Interviewer: The target is the restart primosome assembly protein PriB from an unclassified Nitrosospira, a protein that helps bacteria restart stalled DNA replication. Its sequence is: MAEFKVSHVSRQIEAGMARQVECEIFAVALAQMAETVIGITAGTKVKLIGFLAKKSRMSSQLVLHVNTIDLI
The binder is a 92-residue minibinder, which starts as: SNPPVIFQGGDNGEASIGPYSDEEPSNESLLRFYKYVYRYLKTQLKAVEAEKDDSKAHKLYIKRIKDQIKLVKDAIKDLEKEIAEEAAAAAQ

Predicted complex (target, then binder):
Amino acid sequence: MAEFKVSHVSRQIEAGMARQVECEIFAVALAQMAETVIGITAGTKVKLIGFLAKKSRMSSQLVLHVNTIDLI
Amino acid sequence: SNPPVIFQGGDNGEASIGPYSDEEPSNESLLRFYKYVYRYLKTQLKAVEAEKDDSKAHKLYIKRIKDQIKLVKDAIKDLEKEIAEEAAAAAQ
Repeated sequence: MAEFKVSHVSRQIEAGMARQVECEIFAVALAQMAETVIGITAGTKVKLIGFLAKKSRMSSQLVLHVNTIDLI
Repeated sequence: SNPPVIFQGGDNGEASIGPYSDEEPSNESLLRFYKYVYRYLKTQLKAVEAEKDDSKAHKLYIKRIKDQIKLVKDAIKDLEKEIAEEAAAAAQ
């Protein structure tokens, strides 16, 4: 199992101005995907396919369970 | 099967492997991201529902998208509550 963070940057309109908005989320990858993730350099742009689940029963945070990762 | 939720860059956002950090994301940052995901999933649901496919697999895919939307919607509500509690605590 590999636990990692994904940085997501989007453009949003605030008060009539375009602004970059950045956030980080937790992600997990299992089995062969975990080995793939370990080899990827921080800052590498990716396309992720997966599903969301709660980090724990008591948490407001969600974790992305990654099924597929493609480098772009 | 469990159809995936897709996060991809290029349209309204880019995803990258982030640098290692021990810090938790702020609640405001998470809220902005979950609102983005909520809108993305709603758009995807509309597209999938418009397909002419009556198969059992297609119906299950729709259900999985709807379940993800509910999960994200509930997380947004929790974050808004936590942000309000933080603001109240800061005022004391």
What does the site look like?

Designer: It is mostly strands, with the target's Phe4, Ile25, Phe26, Leu52 and Leu62 offering greasy surface and Lys5, Lys45, Lys47 and Lys55 offering positive charge. The binder lays two strands and two helices against it. All of this, structures and outcomes alike, is computed rather than measured, so real binding remains unknown.

Interviewer: The first design carries D22S+E24L+V72F. How does it fare?

Designer: It is strongly disfavored by the calculation, and the start stays the best design so far. Binder Glu24, in a loop, pairs with target Lys55 and lies against Phe26; Asp22 has no steady contact, and Val72 only brushes Leu52 and Leu62. The new complex isn't modelled reliably enough to compare contacts. Leucine's missing charge at 24 may contribute.

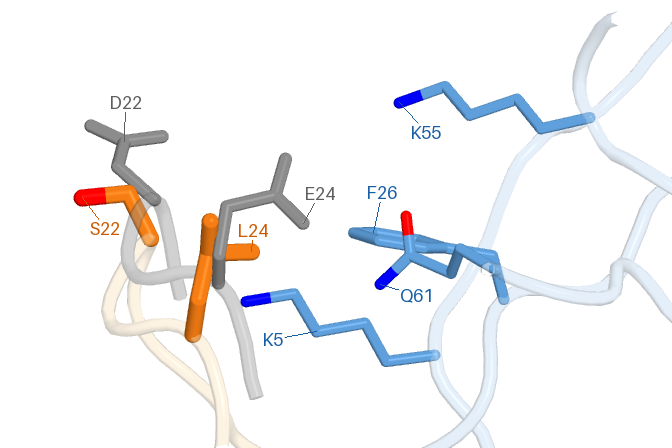
E24L and D22S near target Lys5, Phe26, Lys55 and Gln61, with old side chains gray, new ones orange and target residues blue. Only one of the repeated predictions is pictured each time, with dashes for its possible hydrogen bonds; the text goes by what most predictions agree on, which may be fewer bonds.

Interviewer: Next, E14D+Y34V+Q68W on that same start?

Designer: Disfavored by the calculation, so none is kept. Asp14 keeps the loop's backbone pairing with target Val9 but loses the salt bridge to Lys45. On helix 1, Val34 still touches Leu62 but can't replace tyrosine's hydrogen bond to that residue's backbone. On helix 2, Trp68 loses glutamine's contacts with Phe51 and Leu52. Lost polar partners are a likely reason.

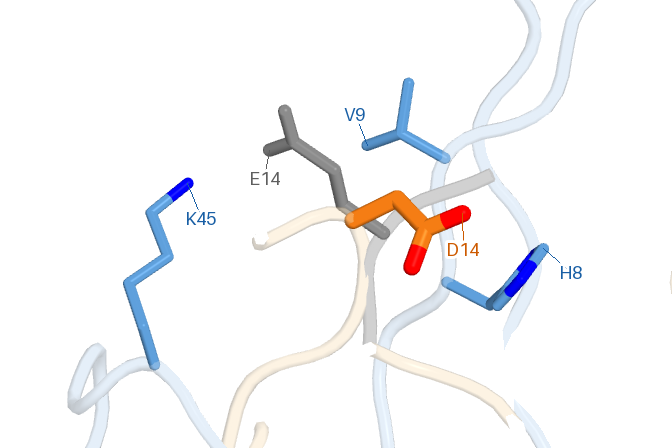
E14D beside target His8, Val9 and Lys45.

Interviewer: And E14P+L30F+L71M?

Designer: This design is also disfavored, and the start still stands. Pro14 touches Lys45 but loses both the salt bridge and the backbone bond to Val9. Phe30, on helix 1, adds Ile25 and Phe26 to leucine's contact with Gln61, while Met71, on helix 2, keeps Leu52, Ala53 and Leu62. Proline's lack of charge may outweigh the added greasy contact.

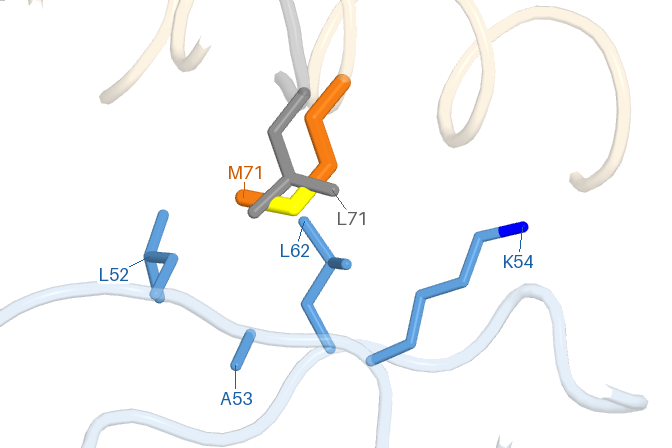
L71M beside target Leu52, Ala53, Lys54 and Leu62.

Interviewer: G9L+R32Y changes strand 1 and helix 1. What happens?

Designer: The calculation strongly favors it, and both mutations carry forward. Gly9 has no steady target contact; Leu9 packs against His8 and pairs through its backbone with Leu48. Arg32 touches only Val21, whereas Tyr32 reaches Gln12, Val21 and Cys23 and hydrogen-bonds to target Glu14. The added side-chain surface probably helps, though the two mutations aren't separated.

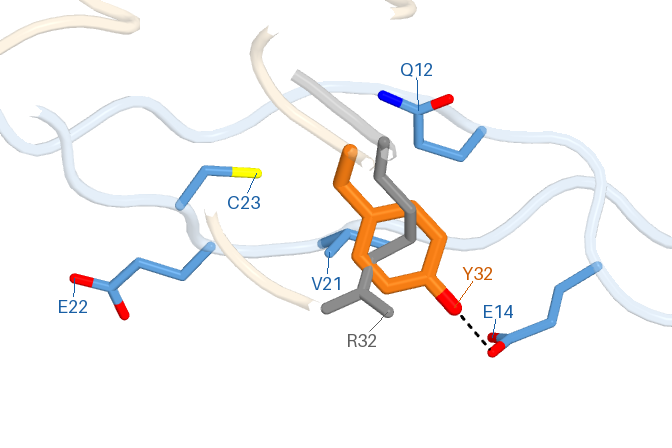
R32Y beside target Gln12, Glu14, Val21, Glu22 and Cys23.

Interviewer: On that new background, I6H+S16N?

Designer: Disfavored by the calculation; Ile6 and Ser16 stay. His6, in a loop, gains contact with Ile49, where isoleucine only grazes Gly50 and Phe51. Asn16, on strand 2, keeps its backbone bond to Ser7 but leaves Gly43. Elsewhere, binder Asp11 loses its salt bridge with Lys47, and that lost charge pairing may explain the result.

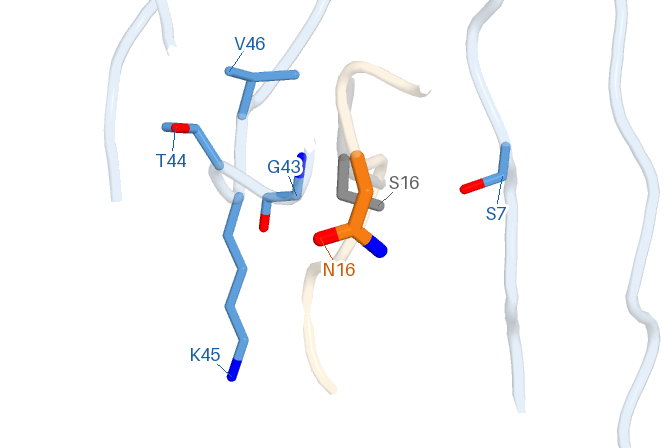
S16N beside target Ser7, Gly43, Thr44, Lys45 and Val46.

Interviewer: Then G13S+E24D+Y34W?

Designer: Strongly disfavored, with nothing kept. Ser13, in a loop, gains a hydrogen bond to His8. Asp24, however, loses glutamate's salt bridge with Lys55 and hydrogen bond to Gln61, and Trp34 packs on Leu52 and Leu62 without tyrosine's bond to the Leu62 backbone. Aspartate's shorter side chain may simply fall short.

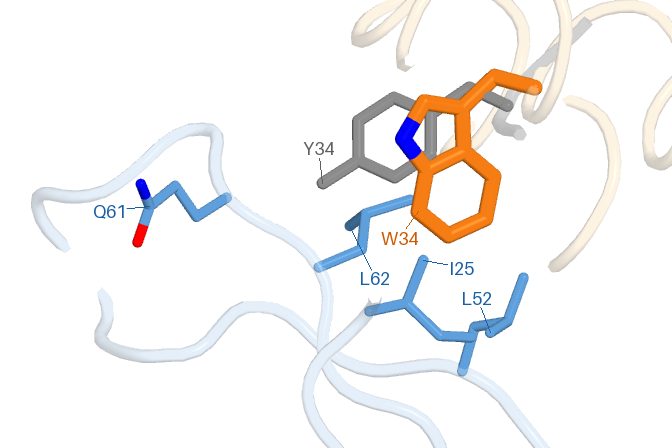
Y34W beside target Ile25, Leu52, Gln61 and Leu62.

Interviewer: What about F7Y+L9Y+F33V?

Designer: That one is disfavored, so the best design so far is unchanged. Tyr7, on strand 1, keeps its backbone bond to Gly50 but leaves Leu64. Tyr9 actually gains, adding a hydrogen bond to His8 and contact with Ile25. Val33, on helix 1, keeps His8 and Cys23 but loses Ile25, perhaps because valine is smaller than phenylalanine.

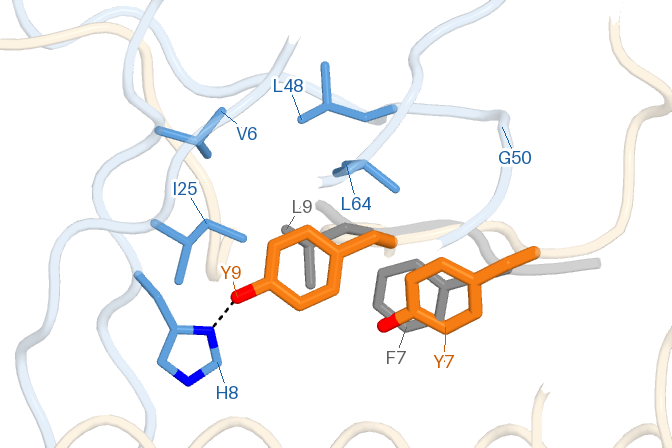
L9Y and F7Y beside target Val6, His8, Ile25, Leu48, Gly50 and Leu64.

Interviewer: Q8L+F33L?

Designer: The calculation disfavors this pair, and neither is kept. Leu8, on strand 1, holds Ile49 and adds Lys47. Leu33 touches the same His8, Cys23 and Ile25 as phenylalanine does. Those direct contacts don't explain the drop; the loss of an aromatic ring at 33 is one possibility.

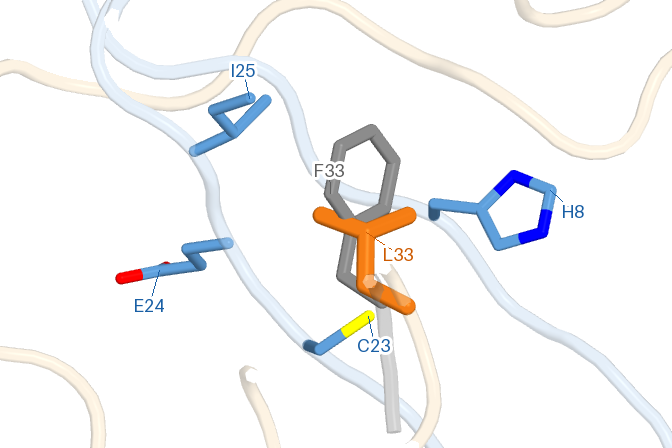
F33L beside target His8, Cys23, Glu24 and Ile25.

Interviewer: P19L+R39M?

Designer: The calculation is neutral here, and the previous best is retained. Leu19, in a loop, settles on Ala42, which proline only grazes. Position 39, on helix 1, has no steady contact before or after. Nearby, binder Tyr20 loses hydrogen bonds to the backbones of Val37 and Ile40, which may offset the gain.

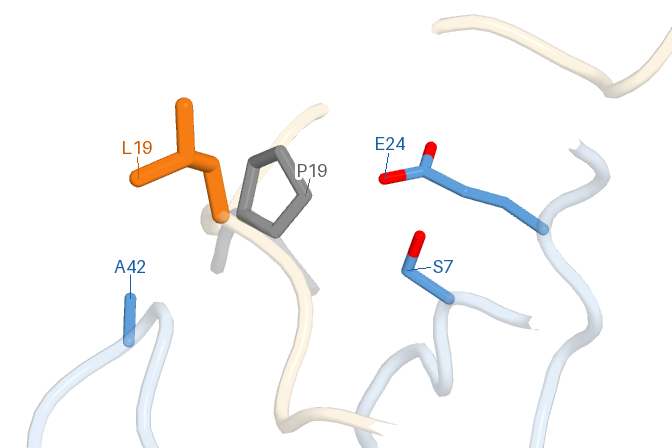
P19L beside target Ser7, Glu24 and Ala42.

Interviewer: A15S+P25S puts two serines in. The result?

Designer: Favored by the calculation, and both join the best design so far. Ser15, on strand 2, keeps the backbone pairing with Val46 and adds a hydrogen bond to His8. Ser25, in a loop, trades proline's contact with Phe26 for Cys23 and a hydrogen bond to the backbone of target Glu24. Serine's small polar group plausibly suits both spots.

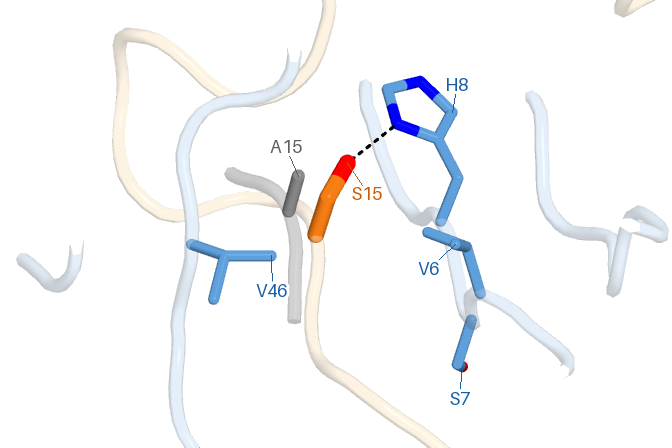
A15S beside target Val6, Ser7, His8 and Val46.

Interviewer: L9Y returns, now with G18E+V72T?

Designer: Strongly disfavored; Leu9, Gly18 and Val72 remain. This time Tyr9 loses both His8 and the backbone bond to Leu48, though it still packs on Leu48. Glu18, on strand 2, keeps the backbone bond to Lys5 and adds contact with Lys5 and Ser7. Thr72 only brushes Leu52. The losses at 9 are a likely factor, but not an isolated one.

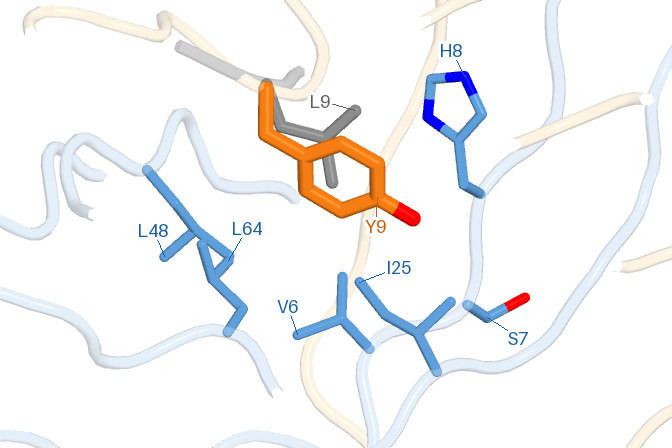
L9Y beside target Val6, Ser7, His8, Ile25, Leu48 and Leu64.

Interviewer: G13T+F33L?

Designer: Strongly disfavored, so both revert. Thr13 gains contact with His8 and Ser10, but Leu33 gives up Val21, and binder Asp11 loses its salt bridge with Lys47. Swapping an aromatic side chain for a smaller one may hurt, as may the lost charge pair.

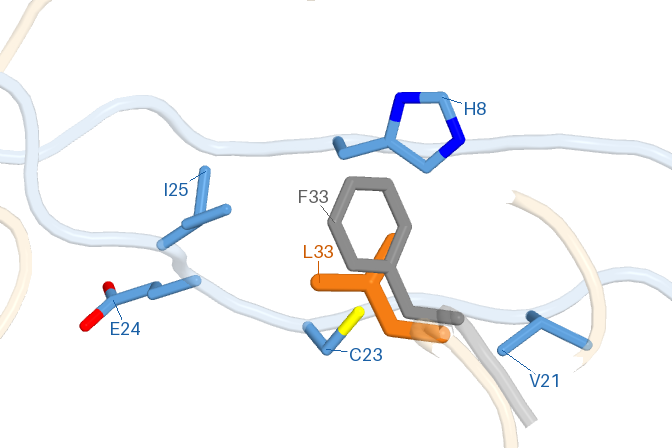
F33L beside target His8, Val21, Cys23, Glu24 and Ile25.

Interviewer: G18Q+F33I?

Designer: Again strongly disfavored, with neither carried forward. Gln18 keeps the backbone bond to Lys5 and packs on Lys5 and Ser7. Ile33 holds Cys23 and Ile25 but loses His8 and Val21, which phenylalanine covers. The lost aromatic surface is a reasonable suspect.

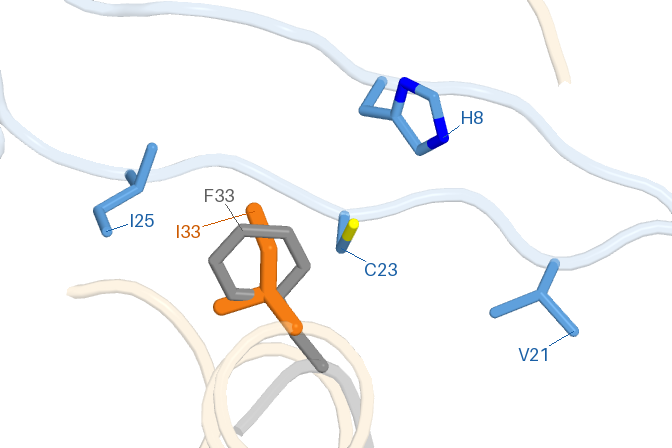
F33I beside target His8, Val21, Cys23 and Ile25.

Interviewer: V5I+G10S+L30K?

Designer: The calculation strongly disfavors it, and the best design so far holds. Ile5 and Ser10, in loops, make only light contact, and Lys30 merely brushes Gln61, which leucine packs against. Strand 1 also suffers: Phe7 loses its backbone bond to Gly50, and Leu9 leaves His8. Lysine's charge may suit position 30 poorly.

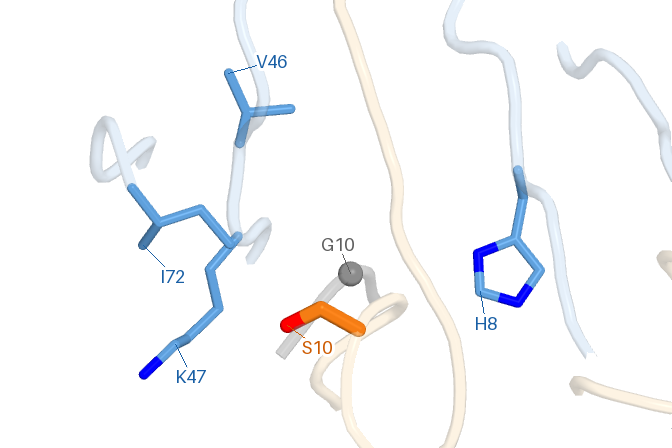
G10S beside target His8, Val46, Lys47 and Ile72.

Interviewer: L9G+D11E?

Designer: Strongly disfavored, and neither is kept. Gly9 loses both the His8 packing and the backbone bond to Leu48. Glu11, in a loop, makes no steady contact, where aspartate has a salt bridge with Lys47. Glycine has no side chain to cover His8, a probable part of the cost.

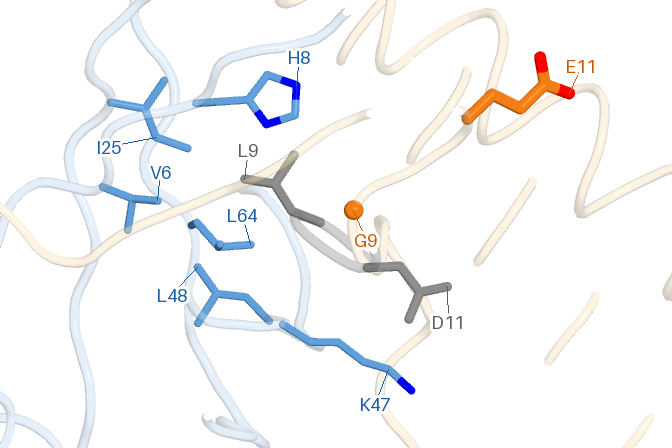
L9G and D11E beside target Val6, His8, Ile25, Lys47, Leu48 and Leu64.

Interviewer: D11E appears again, with G18M+E82I?

Designer: This design is favored, and all three mutations are kept. Glu11 now packs on Lys47, though without the salt bridge. Met18 keeps the backbone bond to Lys5 and covers Lys5 and Ser7. Ile82, on helix 2, gives up a hydrogen bond to Ser60. Methionine's long, nonpolar side chain may help, but the trio isn't separated.

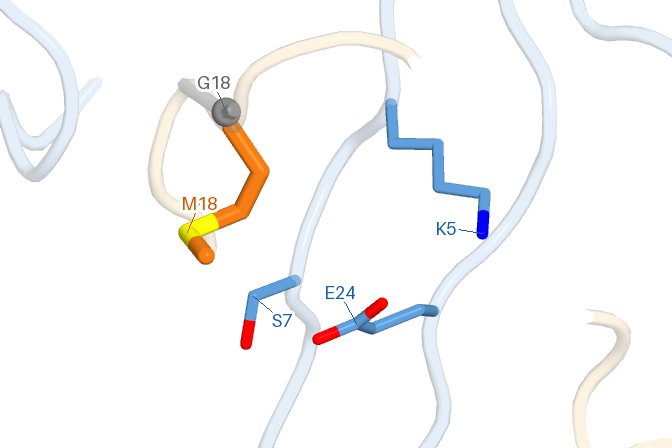
G18M beside target Lys5, Ser7 and Glu24.

Interviewer: So which design ends up on top?

Designer: That last one, strongly favored over the start, with a confidently modelled interface. It combines G9L, D11E, A15S, G18M, P25S, R32Y and E82I: SNPPVIFQLGENGESSIMPYSDEESSNESLLYFYKYVYRYLKTQLKAVEAEKDDSKAHKLYIKRIKDQIKLVKDAIKDLEKIIAEEAAAAAQ

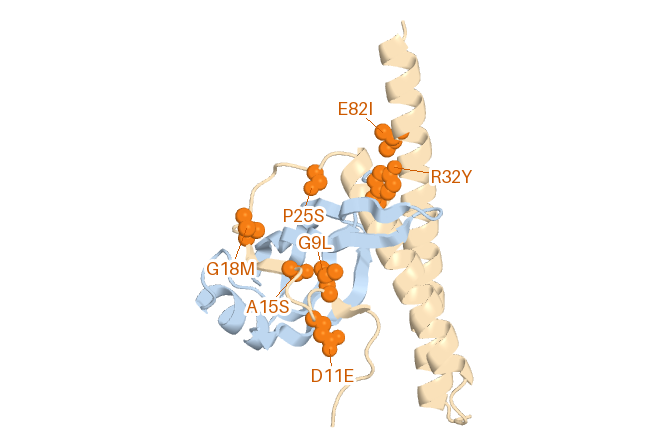
The whole final complex, with the target pale blue, the binder pale orange and the changed side chains as orange spheres.

Interviewer: What does this target want from a binder?

Designer: The predictions favor leucine at 9, where it covers His8 while the strand pairs with Leu48; designs with tyrosine or glycine there fare worse. They favor keeping phenylalanine at 33, against His8, Val21, Cys23 and Ile25, since every design with valine, leucine or isoleucine there loses ground, always alongside other mutations.

Polar positions need the right reach. Glutamate at 24 and tyrosine at 34 both serve the Gln61 and Leu62 edge, and designs replacing either are disfavored. Glutamate at 14 looks worth keeping over aspartate or proline. Small serines at 15 and 25 and tyrosine at 32 appear in favored designs.

Position 18 teaches caution. Glutamate, glutamine and methionine all touch Lys5 and Ser7, yet only the methionine design is favored, so contacts alone don't settle it, and the partner mutations may matter. Position 11 is similar: glutamate appears in one disfavored design and one favored.

What the predictions advise against is trimming the aromatic at 33, stripping the side chain from 9, or trading away glutamate at 24. Because mutations mostly came together, these are leanings, not proofs.